# Shaping a minibinder against YjaB

The binder covers a patch of YjaB, a putative bacterial N-acetyltransferase, where helices, strands and loops present a mix of aromatic, aliphatic and polar side chains.

Target sequence: MIRKFETRDTESIVDVWLSASKLAHPFLSDSFLKKETDNVRNLYLPNAETWVADVDGSVVGFIALLGNEVGGLFVDPHFHGRKLGKALVDQAVSLHGLIELEVFKHNKIGRKFYARYGFEKISEGYNDMSEQFVLRLRYSA

Starting binder, 67 residues: QKRELSFYLFFYLSAVQRLSKEVIALGGTEEEVRRIAGEEPPTDSSEEAEQAFRMIRALEELIAARQ

This is the structural model for those sequences.
Amino acid sequence: MIRKFETRDTESIVDVWLSASKLAHPFLSDSFLKKETDNVRNLYLPNAETWVADVDGSVVGFIALLGNEVGGLFVDPHFHGRKLGKALVDQAVSLHGLIELEVFKHNKIGRKFYARYGFEKISEGYNDMSEQFVLRLRYSA
Amino acid sequence: QKRELSFYLFFYLSAVQRLSKEVIALGGTEEEVRRIAGEEPPTDSSEEAEQAFRMIRALEELIAARQ
């Protein structure tokens, strides 16, 4: 079930974010990730539109939005293959029609998912702040 | 030398840049944008994120005022 974030979901979201981030960005230090969980709790969640994937009372994924932009899509790795990422993106598309996002060029898992969903690449470039090549993707319902 | 940057924080910092460009595209001035988003980022990631959210809200108000 896809439903709107509620404050009681906070620790589950932190756990999902941690699990997904360690898989996608193994080079980030444990101390940085621990401090960043405080930012997820206190800054990112209160300031974003967040929808959760609730599987039998357990929050196992979420999508964070700023207007029509996807700020993050995180699914517990143990629940991959259950189309939860698709369900979360479907909710964002239902709400906003046109959605856009950025993904690092080297994020093979994310890029494959978005391509299969039907996102189109609208630009590509080097980002000085992240020191990464970044793709900007768009999907219109 | 290189700072650790989560994709979450990267997203919000990038949003400040995109919203700043949108203000200009709608006829805003570089001075208006600089007043809101020209401050140097703090070194602490929590303070940086908080600053980014304040900038985003202020830029969104400028955009709304020009629509």

Every structure and outcome here comes from computation, with nothing measured in a laboratory. Each step makes one mutation in the baseline, the best binder so far.

## The first helix and the loops

Problem: What does Phe7Asp do in the binder's first helix?

Solution: Predicted affinity is higher, and Asp7 joins the baseline. Phenylalanine lies against target Glu102 and Phe104, whereas aspartate meets target Phe74 and hydrogen-bonds to His25. That polar partner probably suits the small carboxylate.

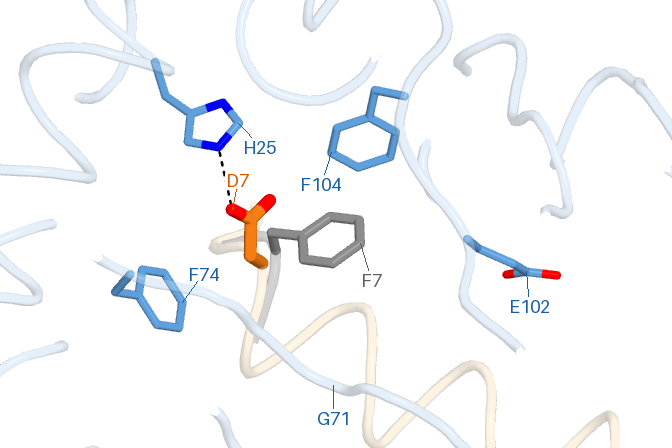
Phe7Asp, with the old side chain gray, the new one orange, and target His25, Phe74, Glu102 and Phe104 blue. Throughout, dashed lines are the polar contacts of just the one model drawn; the description keeps to bonds found in a majority of the models.

Problem: How does Tyr12Ser fare, further along this helix?

Solution: The calculation strongly disfavors it. Tyrosine rests on target Tyr44 and hydrogen-bonds to its backbone. Serine is probably too short for either role, though the variant cannot be placed reliably.

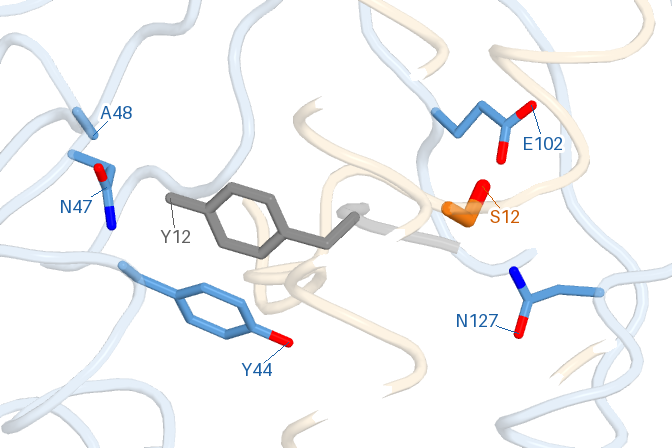
Tyr12Ser near target Tyr44 and Asn47.

Problem: What follows from Glu4Phe in the binder's opening loop?

Solution: Predicted affinity is lower. The ring keeps glutamate's contacts with target Leu28 and Phe32 but gives up the hydrogen bonds to Ser29. It also reaches target His25, which binder Asp7 loses, suggesting that added bulk disrupts useful polar pairings.

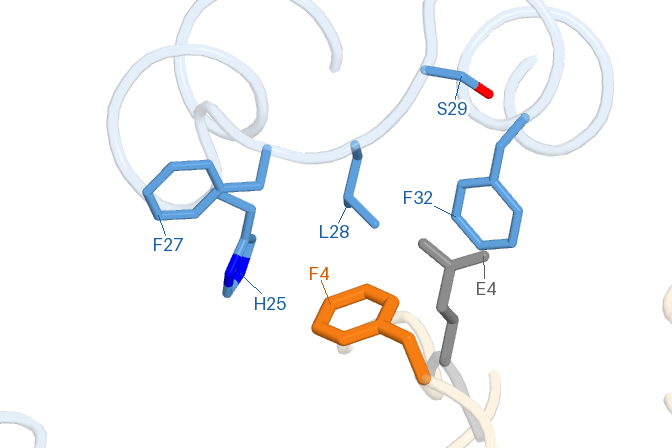
Glu4Phe beside target His25, Leu28, Ser29 and Phe32.

Problem: Does Asp44Ser, just before the binder's third helix, matter?

Solution: Predicted affinity is essentially unchanged, and the baseline keeps Asp44. Serine drops the salt bridge to target Lys35, while binder Ser14 gains a hydrogen bond to target Glu102. The bridge may be worth little, or the changes may cancel.

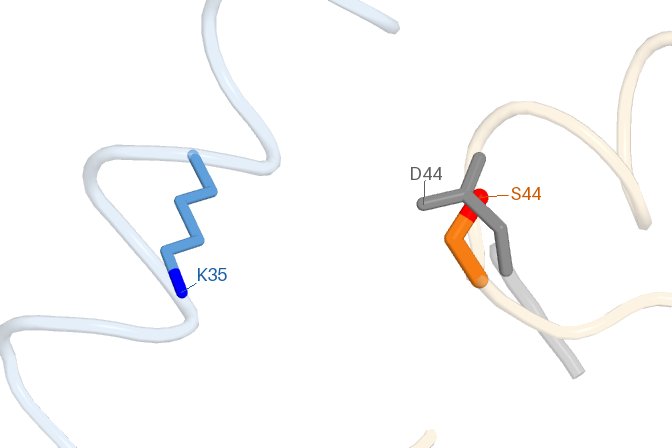
Asp44Ser with target Lys35.

## The aromatic pocket

Problem: What happens with Tyr8Glu in the first helix?

Solution: Predicted affinity is much lower. Tyrosine occupies a pocket lined by target Trp17, Val40, Tyr44, Phe62 and Ala64. No dependable arrangement emerges for glutamate, plausibly because it removes the ring and brings charge into greasy surroundings.

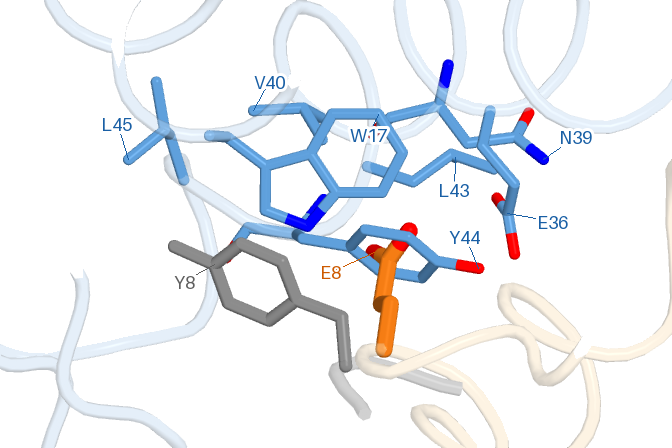
Tyr8Glu laid onto the earlier design's pose, near target Trp17, Val40 and Tyr44.

Problem: And Tyr8Phe at the same position?

Solution: The calculation favors it, so Phe8 is carried forward. The ring keeps those pocket contacts and adds target Gly71 and Phe74. Shedding the hydroxyl likely improves the fit to this largely nonpolar space.

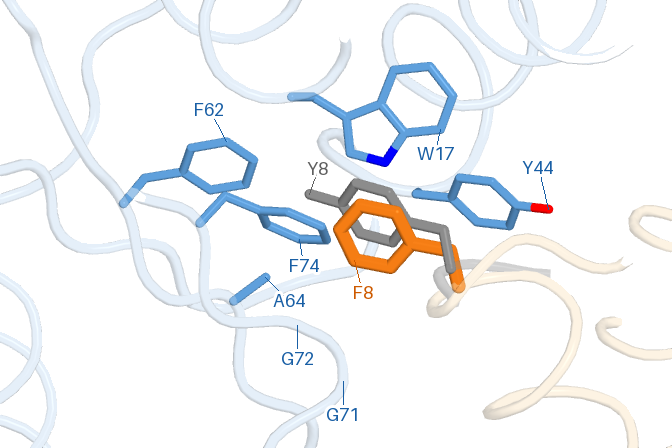
Tyr8Phe among target Trp17, Tyr44, Phe62, Gly71 and Phe74.

## Around the pocket

Problem: What is the effect of Lys2Ser, near the binder's amino terminus?

Solution: It is disfavored by the calculation. Lysine only grazes target Tyr126, Glu131 and Gln132, and serine finds no lasting partner. The cost may be indirect, since binder Arg3 loses its hydrogen bond to the target's Met129 backbone and binder Leu5 leaves target Phe104.

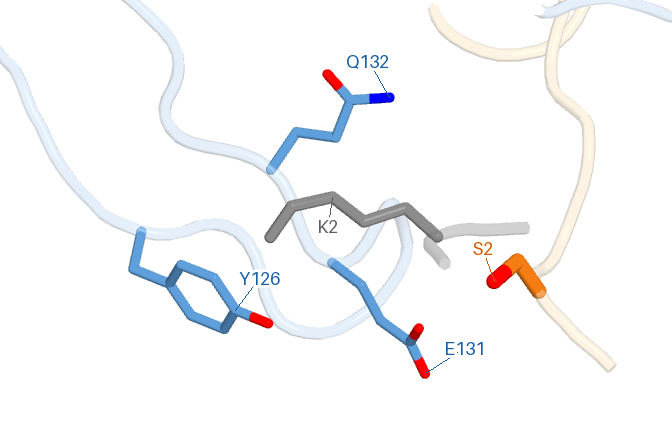
Lys2Ser near target Tyr126, Glu131 and Gln132.

Problem: How does Asp7Ser compare with the baseline?

Solution: Its predicted affinity is lower. Serine merely brushes target Gly71 and Phe74, and the hydrogen bond to target His25 disappears. Polarity alone seems insufficient without aspartate's reach or charge.

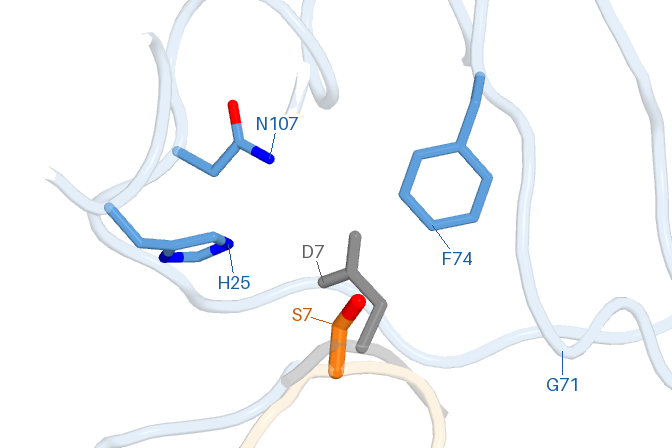
Asp7Ser with target His25, Gly71 and Phe74.

Problem: What does Ser14Leu bring to the first helix?

Solution: Much lower predicted affinity results. Serine hydrogen-bonds to target Glu102, while leucine presses against that residue and target Met129. Replacing a carboxylate's polar partner with hydrocarbon is probably costly.

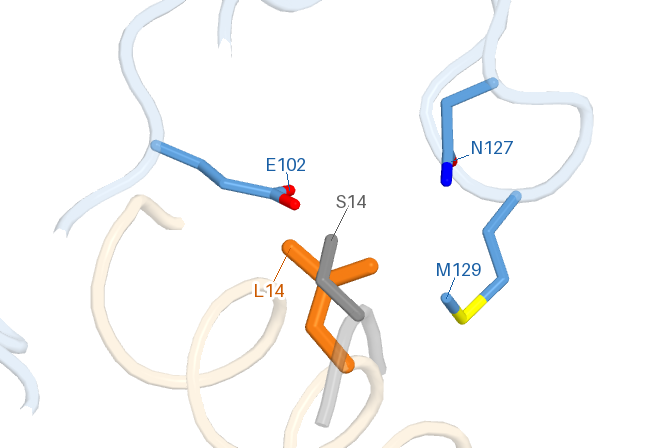
Ser14Leu beside target Glu102 and Met129.

Problem: What about Phe10Val, one helical turn earlier?

Solution: The calculation disfavors this mutation. Phenylalanine spreads across target Glu102, Val103, Phe104, Ser130 and Val134, of which valine retains only Ser130. This broad patch appears to need a large side chain.

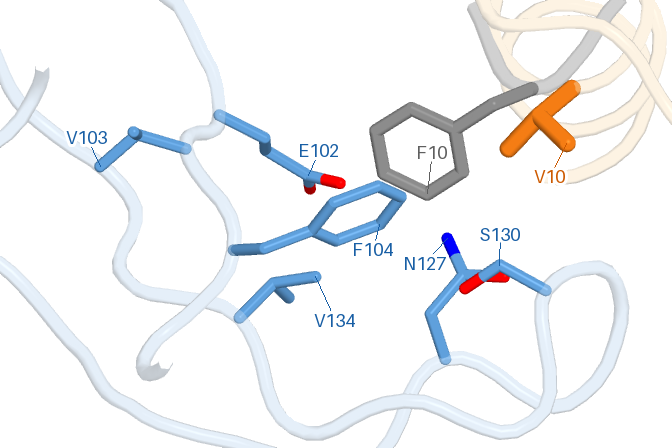
Phe10Val facing target Glu102, Phe104, Ser130 and Val134.

## The third helix and the neighboring pocket

Problem: How does the third helix take Ala49Gln?

Solution: Predicted affinity is far lower. Alanine sits against target Tyr44, where a longer polar side chain may have no room. The variant's placement is too uncertain to confirm that.

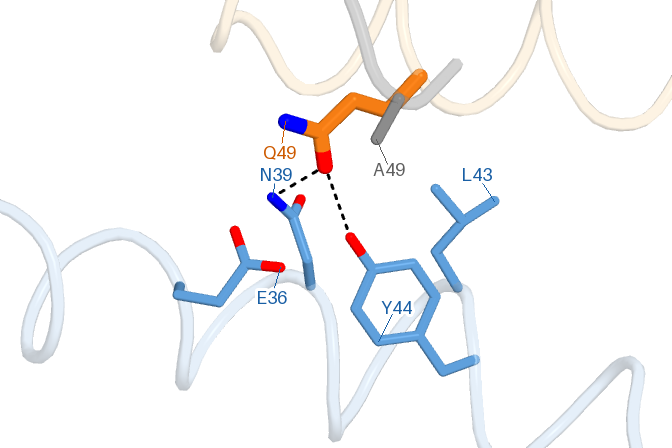
Ala49Gln near target Leu43 and Tyr44.

Problem: What does Ser46Tyr do near the start of that helix?

Solution: Predicted affinity is higher, and Tyr46 enters the baseline. Serine scarcely reaches target Lys35 and Asn39, but tyrosine lies against target Asn39 and Leu43. Its ring seems to cover helical surface that serine leaves open.

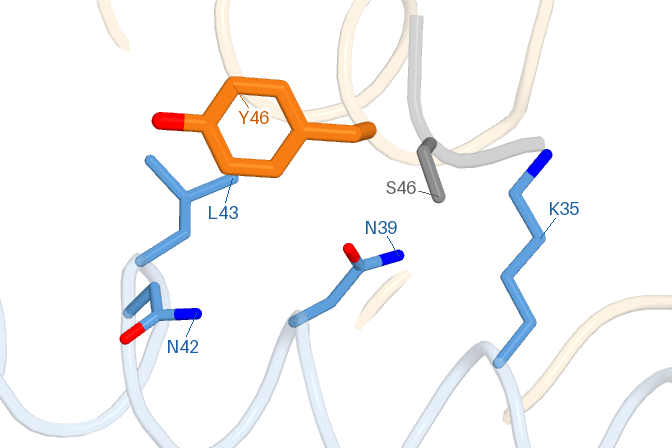
Ser46Tyr alongside target Lys35, Asn39 and Leu43.

Problem: With Tyr46 in the binder, what does Phe8Tyr do?

Solution: This reversal is strongly disfavored by the calculation. Tyrosine keeps most pocket contacts, losing only target Gly71. That small difference hardly explains so large an effect, but burying a hydroxyl might, consistent with the earlier comparison.

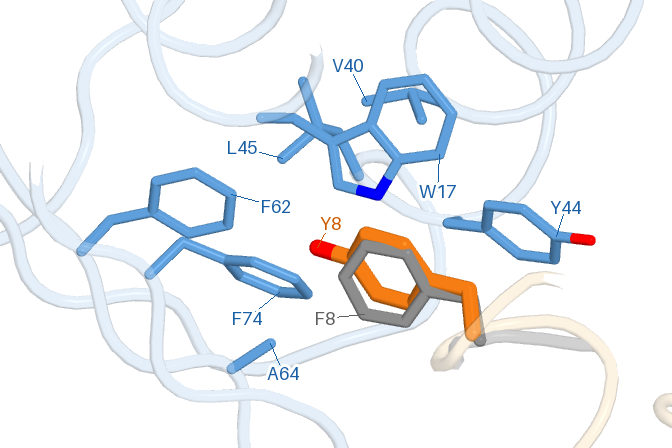
Phe8Tyr among target Trp17, Tyr44, Phe62 and Phe74.

Problem: What comes of Phe53Gln, further along the third helix?

Solution: Predicted affinity falls far below the baseline's. Phenylalanine touches target Asn47 and Leu66, whereas glutamate hydrogen-bonds to Asn47 and loses Leu66. The new bond apparently cannot replace nonpolar packing.

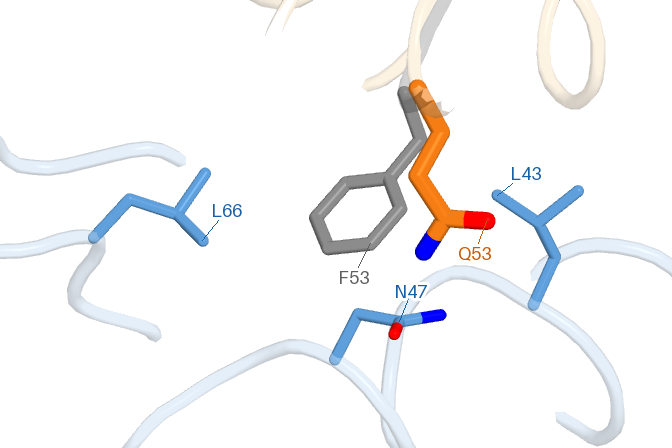
Phe53Gln with target Leu43, Asn47 and Leu66.

Problem: And Phe53Ile?

Solution: Predicted affinity is lower, though less severely. Isoleucine meets target Leu43 and Asn47 but also misses Leu66. Hydrophobic character seems to help, with the ring's reach adding more.

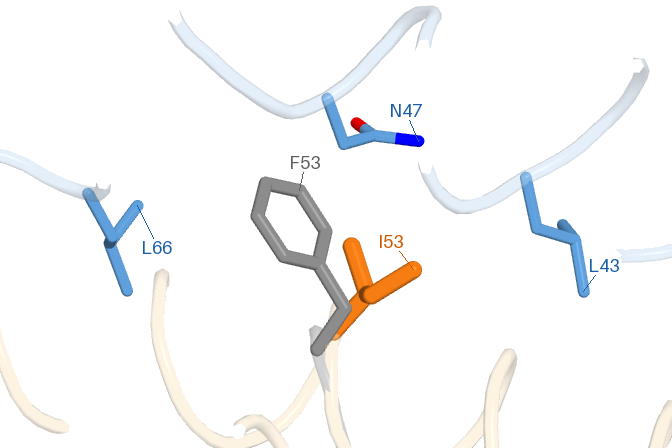
Phe53Ile with target Leu43, Asn47 and Leu66.

## The target's methionine loop

Problem: How does Leu13Tyr fare in the binder's first helix?

Solution: The calculation disfavors it. Both side chains touch target Met129, but binder Phe10 now loses that methionine, and binder Gln17 loses its hydrogen bond to target Asn127. The larger ring may unsettle its neighbors.

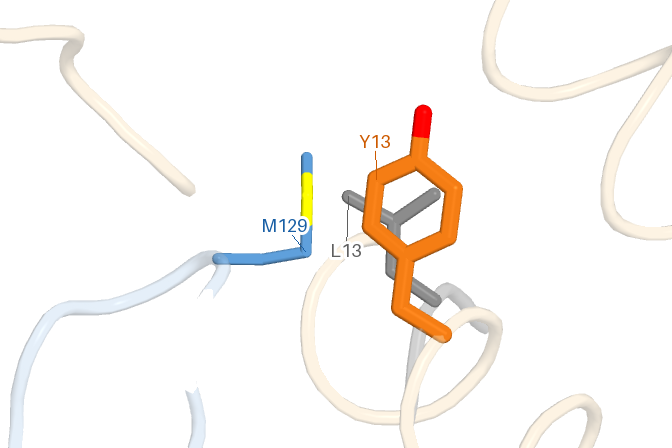
Leu13Tyr beside target Met129.

Problem: What changes with Leu13Ser?

Solution: This step gives much lower predicted affinity. Serine still touches target Met129, and binder Gln17 again loses its bond to target Asn127. The contacts alone do not explain the larger penalty, but serine presumably offers methionine too little nonpolar surface.

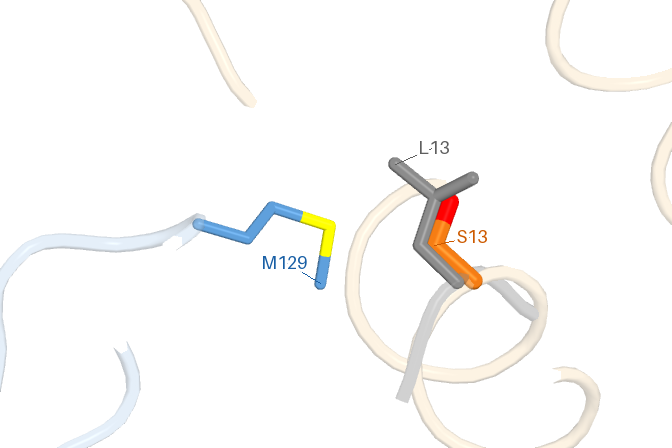
Leu13Ser beside target Met129.

## The whole interface

The best design combines Phe7Asp, Tyr8Phe and Ser46Tyr. Its predicted affinity is much higher than the starting binder's, and its interface is modelled with confidence.

Final sequence: QKRELSDFLFFYLSAVQRLSKEVIALGGTEEEVRRIAGEEPPTDSYEEAEQAFRMIRALEELIAARQ

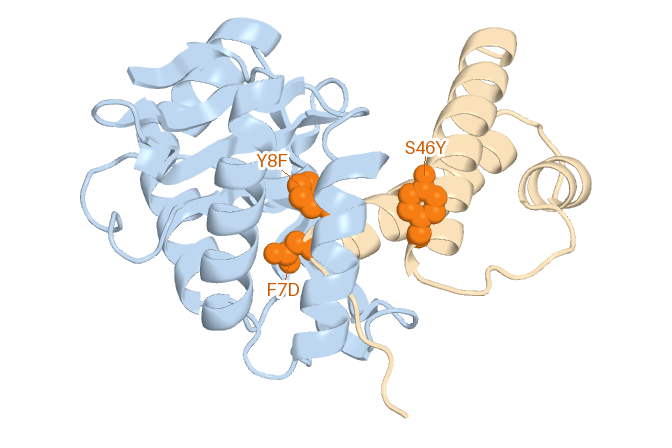
The final complex, with the target pale blue, the binder pale orange and side chains that differ from the start as orange spheres.

The predictions favor a nonpolar center on the binder's first helix: phenylalanine at position 8 for the aromatic pocket, broad rings at 10 and 12, and leucine at 13 against target Met129. On the third helix, they favor tyrosine at 46, a small alanine at 49, and phenylalanine at 53 to reach target Leu66.

Around this packing, they prefer matched polar partners: binder Glu4 with target Ser29, binder Asp7 with target His25, and binder Ser14 with target Glu102. Lysine is preferred to serine at binder position 2, while the salt bridge from binder Asp44 appears dispensable. By these calculations, a binder should avoid charge or a hydroxyl in the pocket, extra bulk at 13, 14 or 49, and smaller replacements for its main packing side chains.